Substitutions in a nanobody against a FeoA-like protein

The target was the ferrous iron transporter FeoA-like domain-containing protein from Planctomycetota.

Target sequence: MENIVPMELMAAGEVGHVVQVDGSPEVVHRLAEMGLREQVRVMMVQPGRPCIVAVGDHRLSLRMDDEAEILVALTVIP

Starting nanobody, numbered sequentially along the chain: EVQLVESGGGLVQAGGSLRLSCAASGFTDNIQLTTWYRQAPGKEREWVAAITKRGRLYYADSVKGRFTISRDNSKNTVYLQMNSLKPEDTAVYYCNVAKRLPGGNLREYWGQGTQVTVSS

Folding the sequences together gives this model.
């Protein structure tokens, strides 16, 4: 069973996959072009504003305030 | 640590409404996320709706526009208002809390669940 967490709440080093990307159509499209779409694996590299996340071989600098909502299913140590 | 009690489930006809409650007690400091999950017979448990400590709301596509998550901080209670219910919404609904522990890790706590049955 996977723990659901907003990407903004991931700690450095946590890994999961994207379950939902919400925002304006323009923001959702742009994030998808950068590789952030449903079922894609992500790792939080550096939390903050902006945060740095790893997607495949790339790192992305993202601001997760009020323009985009990214929900991630991650593994939580029991 | 944290104990969760769900209530409000029951039998309802399609098109009807129910309001679920998740009351939290114990050490409720540093709760970062409260999530409603559901599990129908023979299916994997799936997330439904979530509310963050800051009040940001998330909904699964299957319930958007029909379900509303909300919180009453004075009662440490999170609600799920379920409108326009469909037979497909029949499931045991579970409340989940993710609390941040010292050291930065999240730990999950689960309630025992409440049954929602929607008849056609």
């Amino acid at each position: 069973m996977e723990n659901i967490v907003p990407m903004e709440l991931m700690a450095a080093g946590e890994v999961g996959h994207v379950v939902q990307v919400d925002g304006s159509p323009e923001v959702v499209h742009r994030l998808a072009e950068m590789g952030l779409r449903e079922q894609v694996r992500v790792m939080m590299v550096q939390p903050g504003r902006p945060c740095i996340v790893a997607v495949g071989d790339h790192r992305l600098s993202l601001r997760m305030d009020d323009e985009a909502e990214i929900l991630v299913a991650l593994t939580v140590i029991p | 640590e944290v104990q969760l009690v769900e209530s409000g489930g029951g039998l309802v006809q399609a098109g009807g409404s129910l309001r679920l409650s998740c009351a939290a007690s114990g050490f409720t400091d540093n709760i970062q996320l409260t999530t409603w999950y559901r599990q129908a017979p023979g299916k994997e448990r799936e997330w439904v709706a979530a509310i963050t400590k800051r009040g940001r709301l998330y909904y699964a596509d299957s319930v958007k526009g029909r379900f509303t998550i909300s919180r009453d901080n004075s009662k440490n209670t999170v609600y799920l208002q379920m409108n326009s219910l469909k037979p497909e919404d029949t499931a045991v609904y579970y409340c989940n809390v993710a609390k941040r522990l010292p050291g930065g890790n999240l730990r999950e706590y689960w309630g025992q669940g409440t049954q929602v049955t929607v008849s056609s």

All structures and binding outcomes here came from computer models of the complex, not from measurement.

Round 1. The bottom line on R56K, in CDR2, was predicted binding essentially unchanged. R56 had formed a salt bridge with target E69 and hydrogen bonds to the backbone of target M64 and A68. Lysine, with fewer hydrogen-bond donors, only packed against E69, and the backbone hydrogen bond from binder Y59 to target Q20 also disappeared. Those bonds were apparently dispensable. With nothing gained, the starting design remained the current lead.

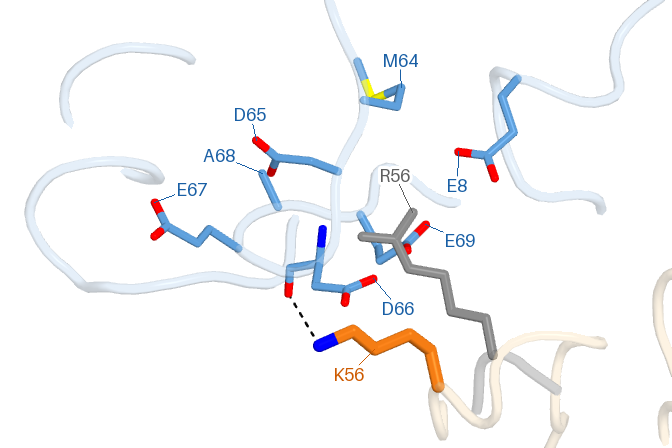
R56K near target M64, A68 and E69, with the old side chain in gray, the new one in orange and target residues in blue. These views use one predicted model apiece and draw its polar contacts as dashes; some don't hold up in repeat predictions, and the text doesn't count them.

Round 2. According to the prediction, the Y58W variant bound worse than the current lead. In CDR2, Y58 had rested against the target's strand residues P6, E69 and L71. Tryptophan offers a larger ring, but the variant could not be placed reliably, so no new contacts were available to explain the decline. It was set aside.

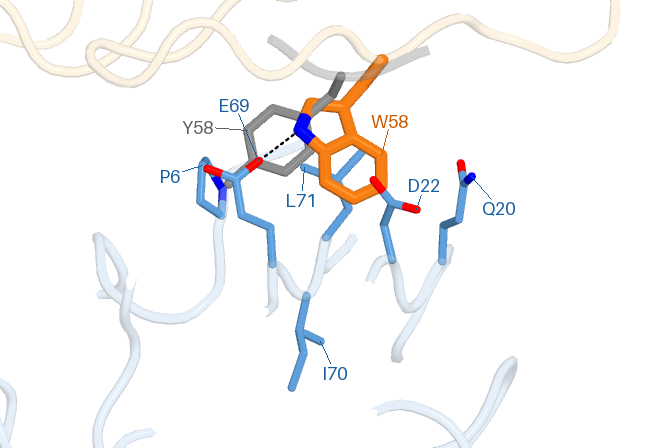
Y58W beside target P6, E69 and L71.

Round 3. With R54N and Y58S in CDR2, the binder was expected to fall far below the current lead. R54 had paired with target E8, though it also lay near the like charge of target R49. Asparagine removed the charge, while serine removed the ring covering target P6 and L71. Either loss might have mattered, and the model found no dependable binding position. Neither substitution was kept.

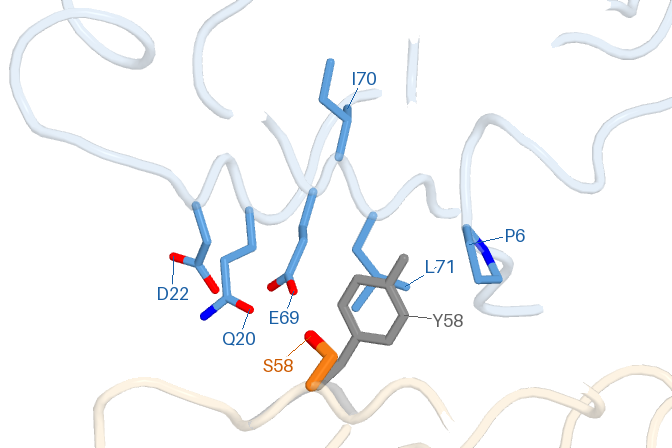
Y58S near target P6, E69 and L71, with the variant laid onto the earlier design's pose.

Round 4. For R56H in CDR2 with L106F in CDR3, the verdict was poorer predicted binding. Histidine is shorter than arginine and mostly neutral, so it was probably a weaker partner for target E69. Phenylalanine added bulk where L106 had touched target V5. The modelled complex was too uncertain to show which mattered, and the pair was dropped.

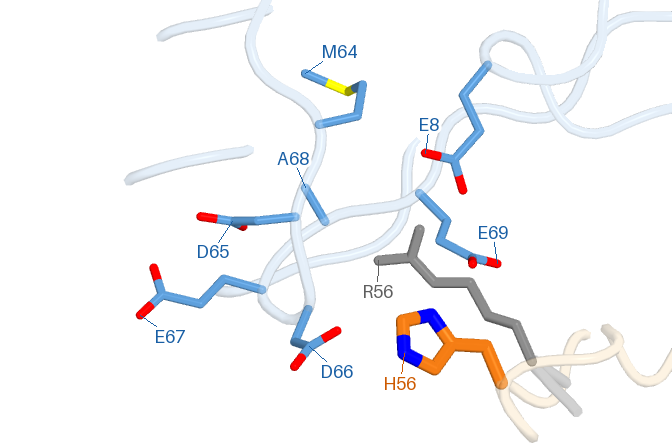
R56H near target M64, A68 and E69.

Round 5. The variant carrying R100S and R107Q in CDR3 was predicted to bind far worse than the current lead. R100 had donated a hydrogen bond to the backbone of target L9, in a helix, while R107 had no persistent partner. Shortened reach at 100, or the loss of positive charge against an acidic target, might have been responsible, but the variant's placement was unreliable. The starting design stayed.

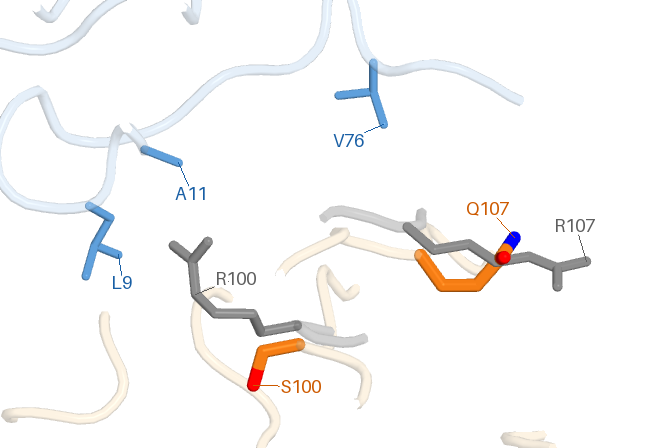
R100S and R107Q with target L9, A11 and V76, the variant laid onto the earlier design's pose.

Round 6. With R107K and E108H in CDR3, the binder was expected to outbind the current lead. Lysine at 107, like arginine, made no lasting contact. H108 packed against target N3 as glutamate had, and binder L33 in CDR1 gained contact with target V5. Removing a negative charge near the target's N-terminal segment, which includes E2, may have helped, although neither substitution was tested alone. This variant became the current lead.

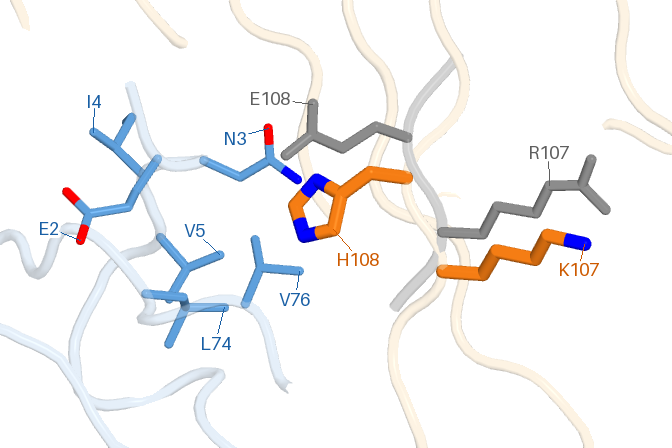
R107K and E108H by target E2, N3, I4 and V5.

Round 7. The result for A50D in CDR2 with N96L in CDR3 was much poorer predicted binding. A50 had made no regular target contact, and N96 had only grazed target N3. Aspartate may have put a charge too near the hydrophobic target residues I4 and L71, while leucine gave up asparagine's capacity for hydrogen bonding. No trustworthy complex emerged to test either idea, and both were discarded.

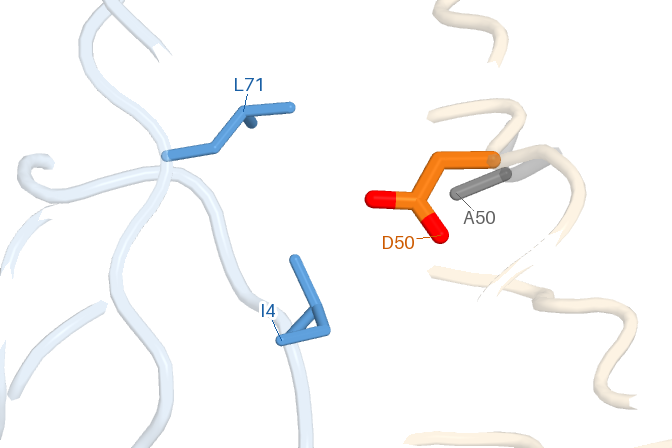
A50D near target I4 and L71.

Round 8. The model had the variant with L33W in CDR1 and Y58D in CDR2 binding far worse than the current lead. L33 had fitted against target V5 and P6, where tryptophan might have been too large. Aspartate at 58 exchanged an aromatic surface for a negative charge beside target E69, plausibly causing repulsion. The binding geometry was unresolved, and the pair was not retained.

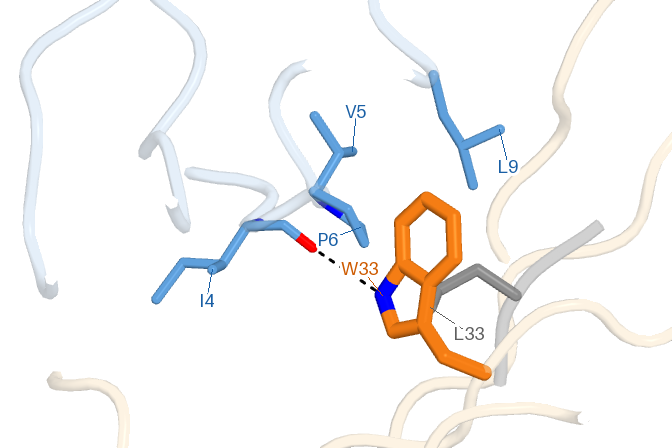
L33W beside target I4, V5, P6 and L9.

Round 9. Carrying L57E in CDR2 and L106F in CDR3, the binder was predicted to underperform the current lead. Position 57 only brushed target E69, before and after. L106 had by then settled against target L9, and phenylalanine reached both L9 and V5. Salt bridges also appeared from binder R56 to target E8 and from binder R100 to target E14. These gains did not explain the decline, though an added acid near E69 might have contributed. The current lead stood.

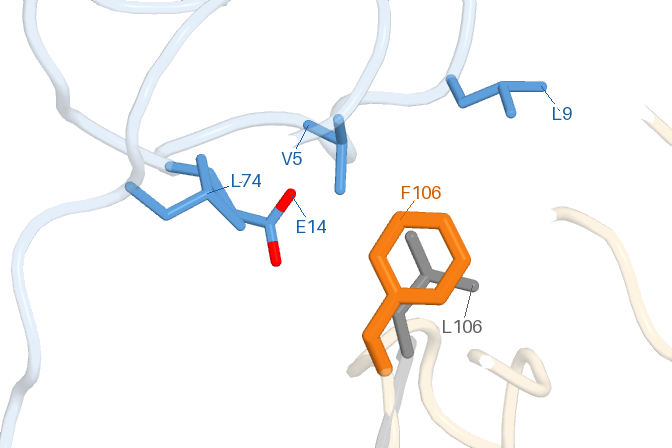
L106F near target V5, L9 and E14.

Round 10. For R100K with H108Q, both in CDR3, the computed outcome was far poorer binding. Lysine preserved the charge but lacked the guanidinium group of R100, which had bonded to the target's L9 backbone. Glutamine replaced the ring lying against target N3. Without a credible model of the complex, the cost could not be assigned to either, and both were left behind.

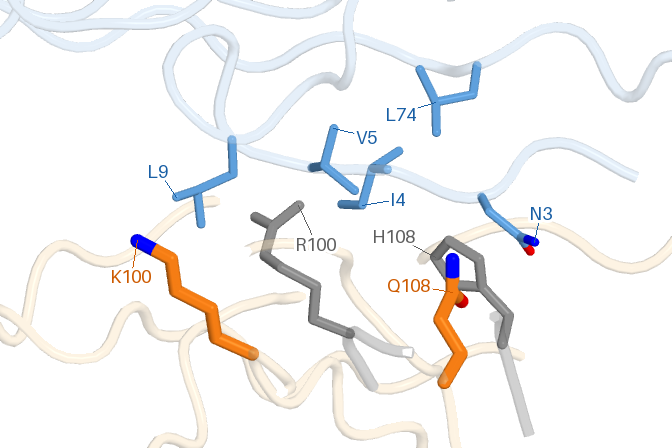
R100K and H108Q with target N3, V5 and L9.

Round 11. Y58W, now made on the design containing K107 and H108, was predicted to bind better than the current lead. Tyrosine had contacted target P6, E69 and L71. Tryptophan left P6, kept E69 and L71, and spread onto Q20, D22 and I70, suggesting that its broad ring suited this strand surface. The contacts did not reveal why the same substitution had fared worse in round 2, but a result in one background evidently need not transfer to another. W58 was carried forward.

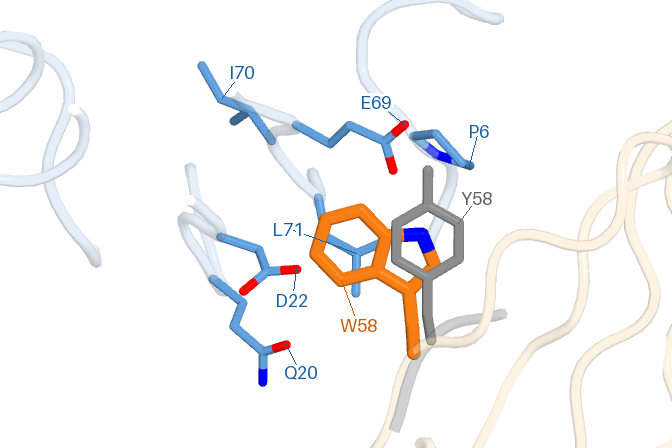
Y58W against target Q20, D22, E69, I70 and L71.

Round 12. With Y59L in CDR2 and L106F in CDR3, the binder was expected to trail the current lead by a wide margin. Y59 had bonded to target Q20 through its backbone, which leucine could in principle also do, so any harm there may have been indirect. Phenylalanine enlarged the side chain facing target L9. The variant had no well-defined position on the target and was dropped.

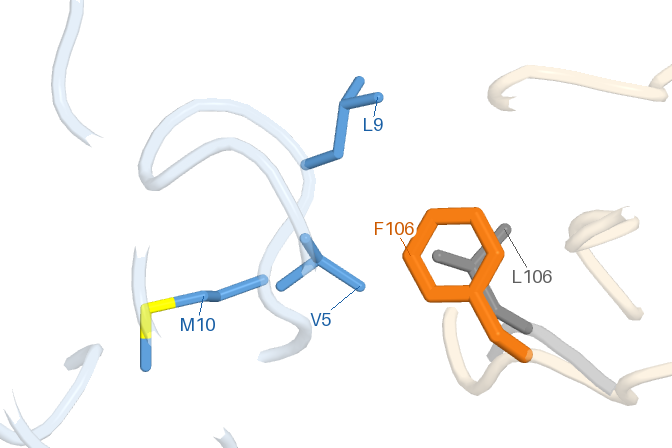
L106F near target V5, L9 and M10.

Round 13. Pairing Y59L with L106S came down to much weaker predicted binding. Small, polar serine would have offered little to target L9 in place of leucine, but the modelled placement was again doubtful. This round and the previous one shared Y59L, which cast suspicion on it without isolating it. The current lead was unchanged.

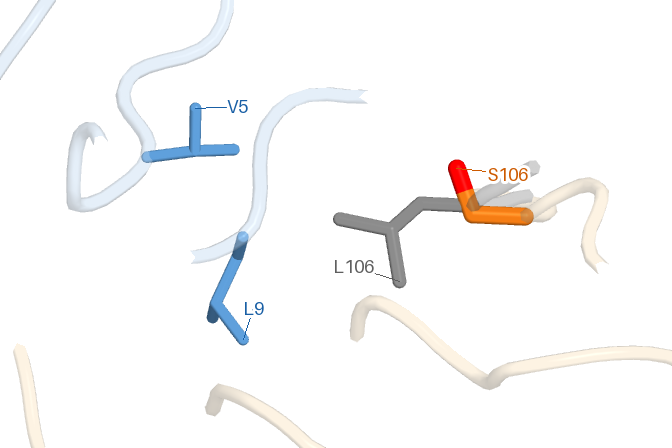
L106S near target V5 and L9, with the variant laid onto the earlier design's pose.

Round 14. According to the prediction, the variant with R54K and R56K in CDR2 bound better than the current lead. In that lead, R54 had formed salt bridges with target E8 and E69, and R56 with target D22 and E69. K54 turned instead to D65 in a target loop, while K56 kept the bridges to D22 and E69. The lysines may have spread their charge more comfortably across this acidic patch. R56K alone had been neutral, but in an earlier background, so R54K could not take sole credit. Both entered the current lead.

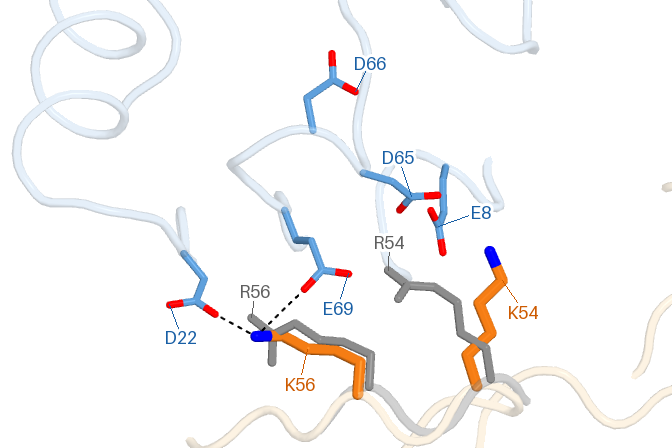
R54K and R56K among target E8, D22, D65 and E69.

Round 15. With Y59N in CDR2 and L106V in CDR3, the binder was expected to fall short of the current lead. N59 preserved the backbone bond to target Q20, but the shorter V106 scarcely reached target L9. Binder L33 lost target V5 and gained I4, and binder K56 lost its salt bridge to target E69. Looser packing and weaker charge pairing probably contributed. Neither substitution was adopted.

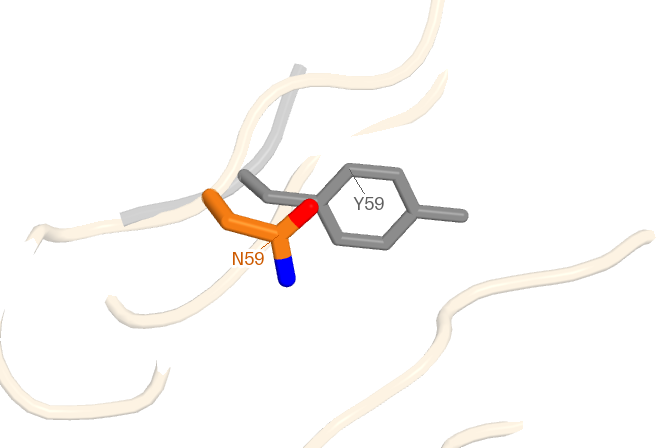
Y59N, with no target residue close enough to be drawn.

Round 16. The bottom line on T52W with K56Y, both in CDR2, was far poorer predicted binding. T52 had hardly met target P6, whereas tryptophan packed against target P6, L9 and E69 and hydrogen-bonded to E69. Binder K53 also gained a salt bridge to target E8. However, Y56 lay against target D22, A68 and E69 without lysine's salt bridges, binder W47 lost target Q20, and binder W58 lost target I70. The added bulk seemed to disturb existing packing while charge pairing at 56 was lost. The pair was rejected.

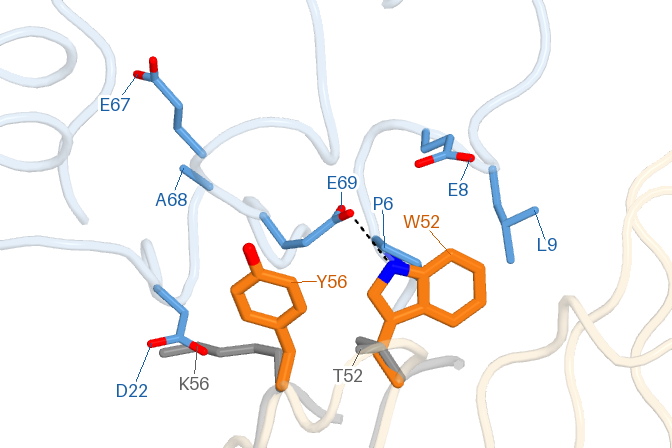
T52W and K56Y near target P6, L9, D22 and E69, with the old binder laid onto the new pose.

The best design overall came from round 14 and carried R54K, R56K, Y58W, R107K and E108H. Its interface was modelled with confidence, and it was predicted to bind far better than the start.

Final sequence: EVQLVESGGGLVQAGGSLRLSCAASGFTDNIQLTTWYRQAPGKEREWVAAITKKGKLWYADSVKGRFTISRDNSKNTVYLQMNSLKPEDTAVYYCNVAKRLPGGNLKHYWGQGTQVTVSS

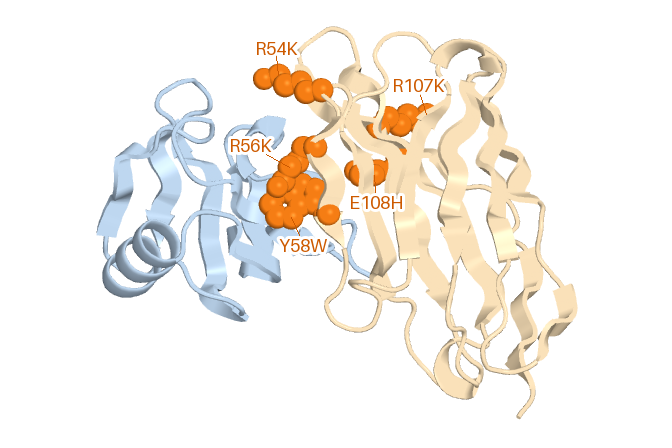
The whole final complex, with the target in pale blue, the binder in pale orange and side chains that differ from the start as orange spheres.

The predictions favored aromatic cover on the target's strands, with binder W47 against I4, V19, Q20 and L71, and, in the later background, binder W58 across Q20, D22 and E69 to L71. They also favored long, positive side chains at the acidic patch, with binder K54 facing D65 and K56 facing D22 and E69. Along the target's N-terminal stretch, the preferred design had binder L33 on V5 and P6, L106 on L9 and H108 on N3. Binder R45 and W110 covered target M1, Y37 bonded to the target's I4 backbone, and Y59 bonded to target Q20.

The predictions disfavored variants that added acids at binder positions 50, 57 or 58, put tryptophan at 33 or 52, removed the charge at 54 or 56, or replaced Y59, R100 or L106. Those substitutions all came in pairs, so each remains a caution rather than an isolated effect.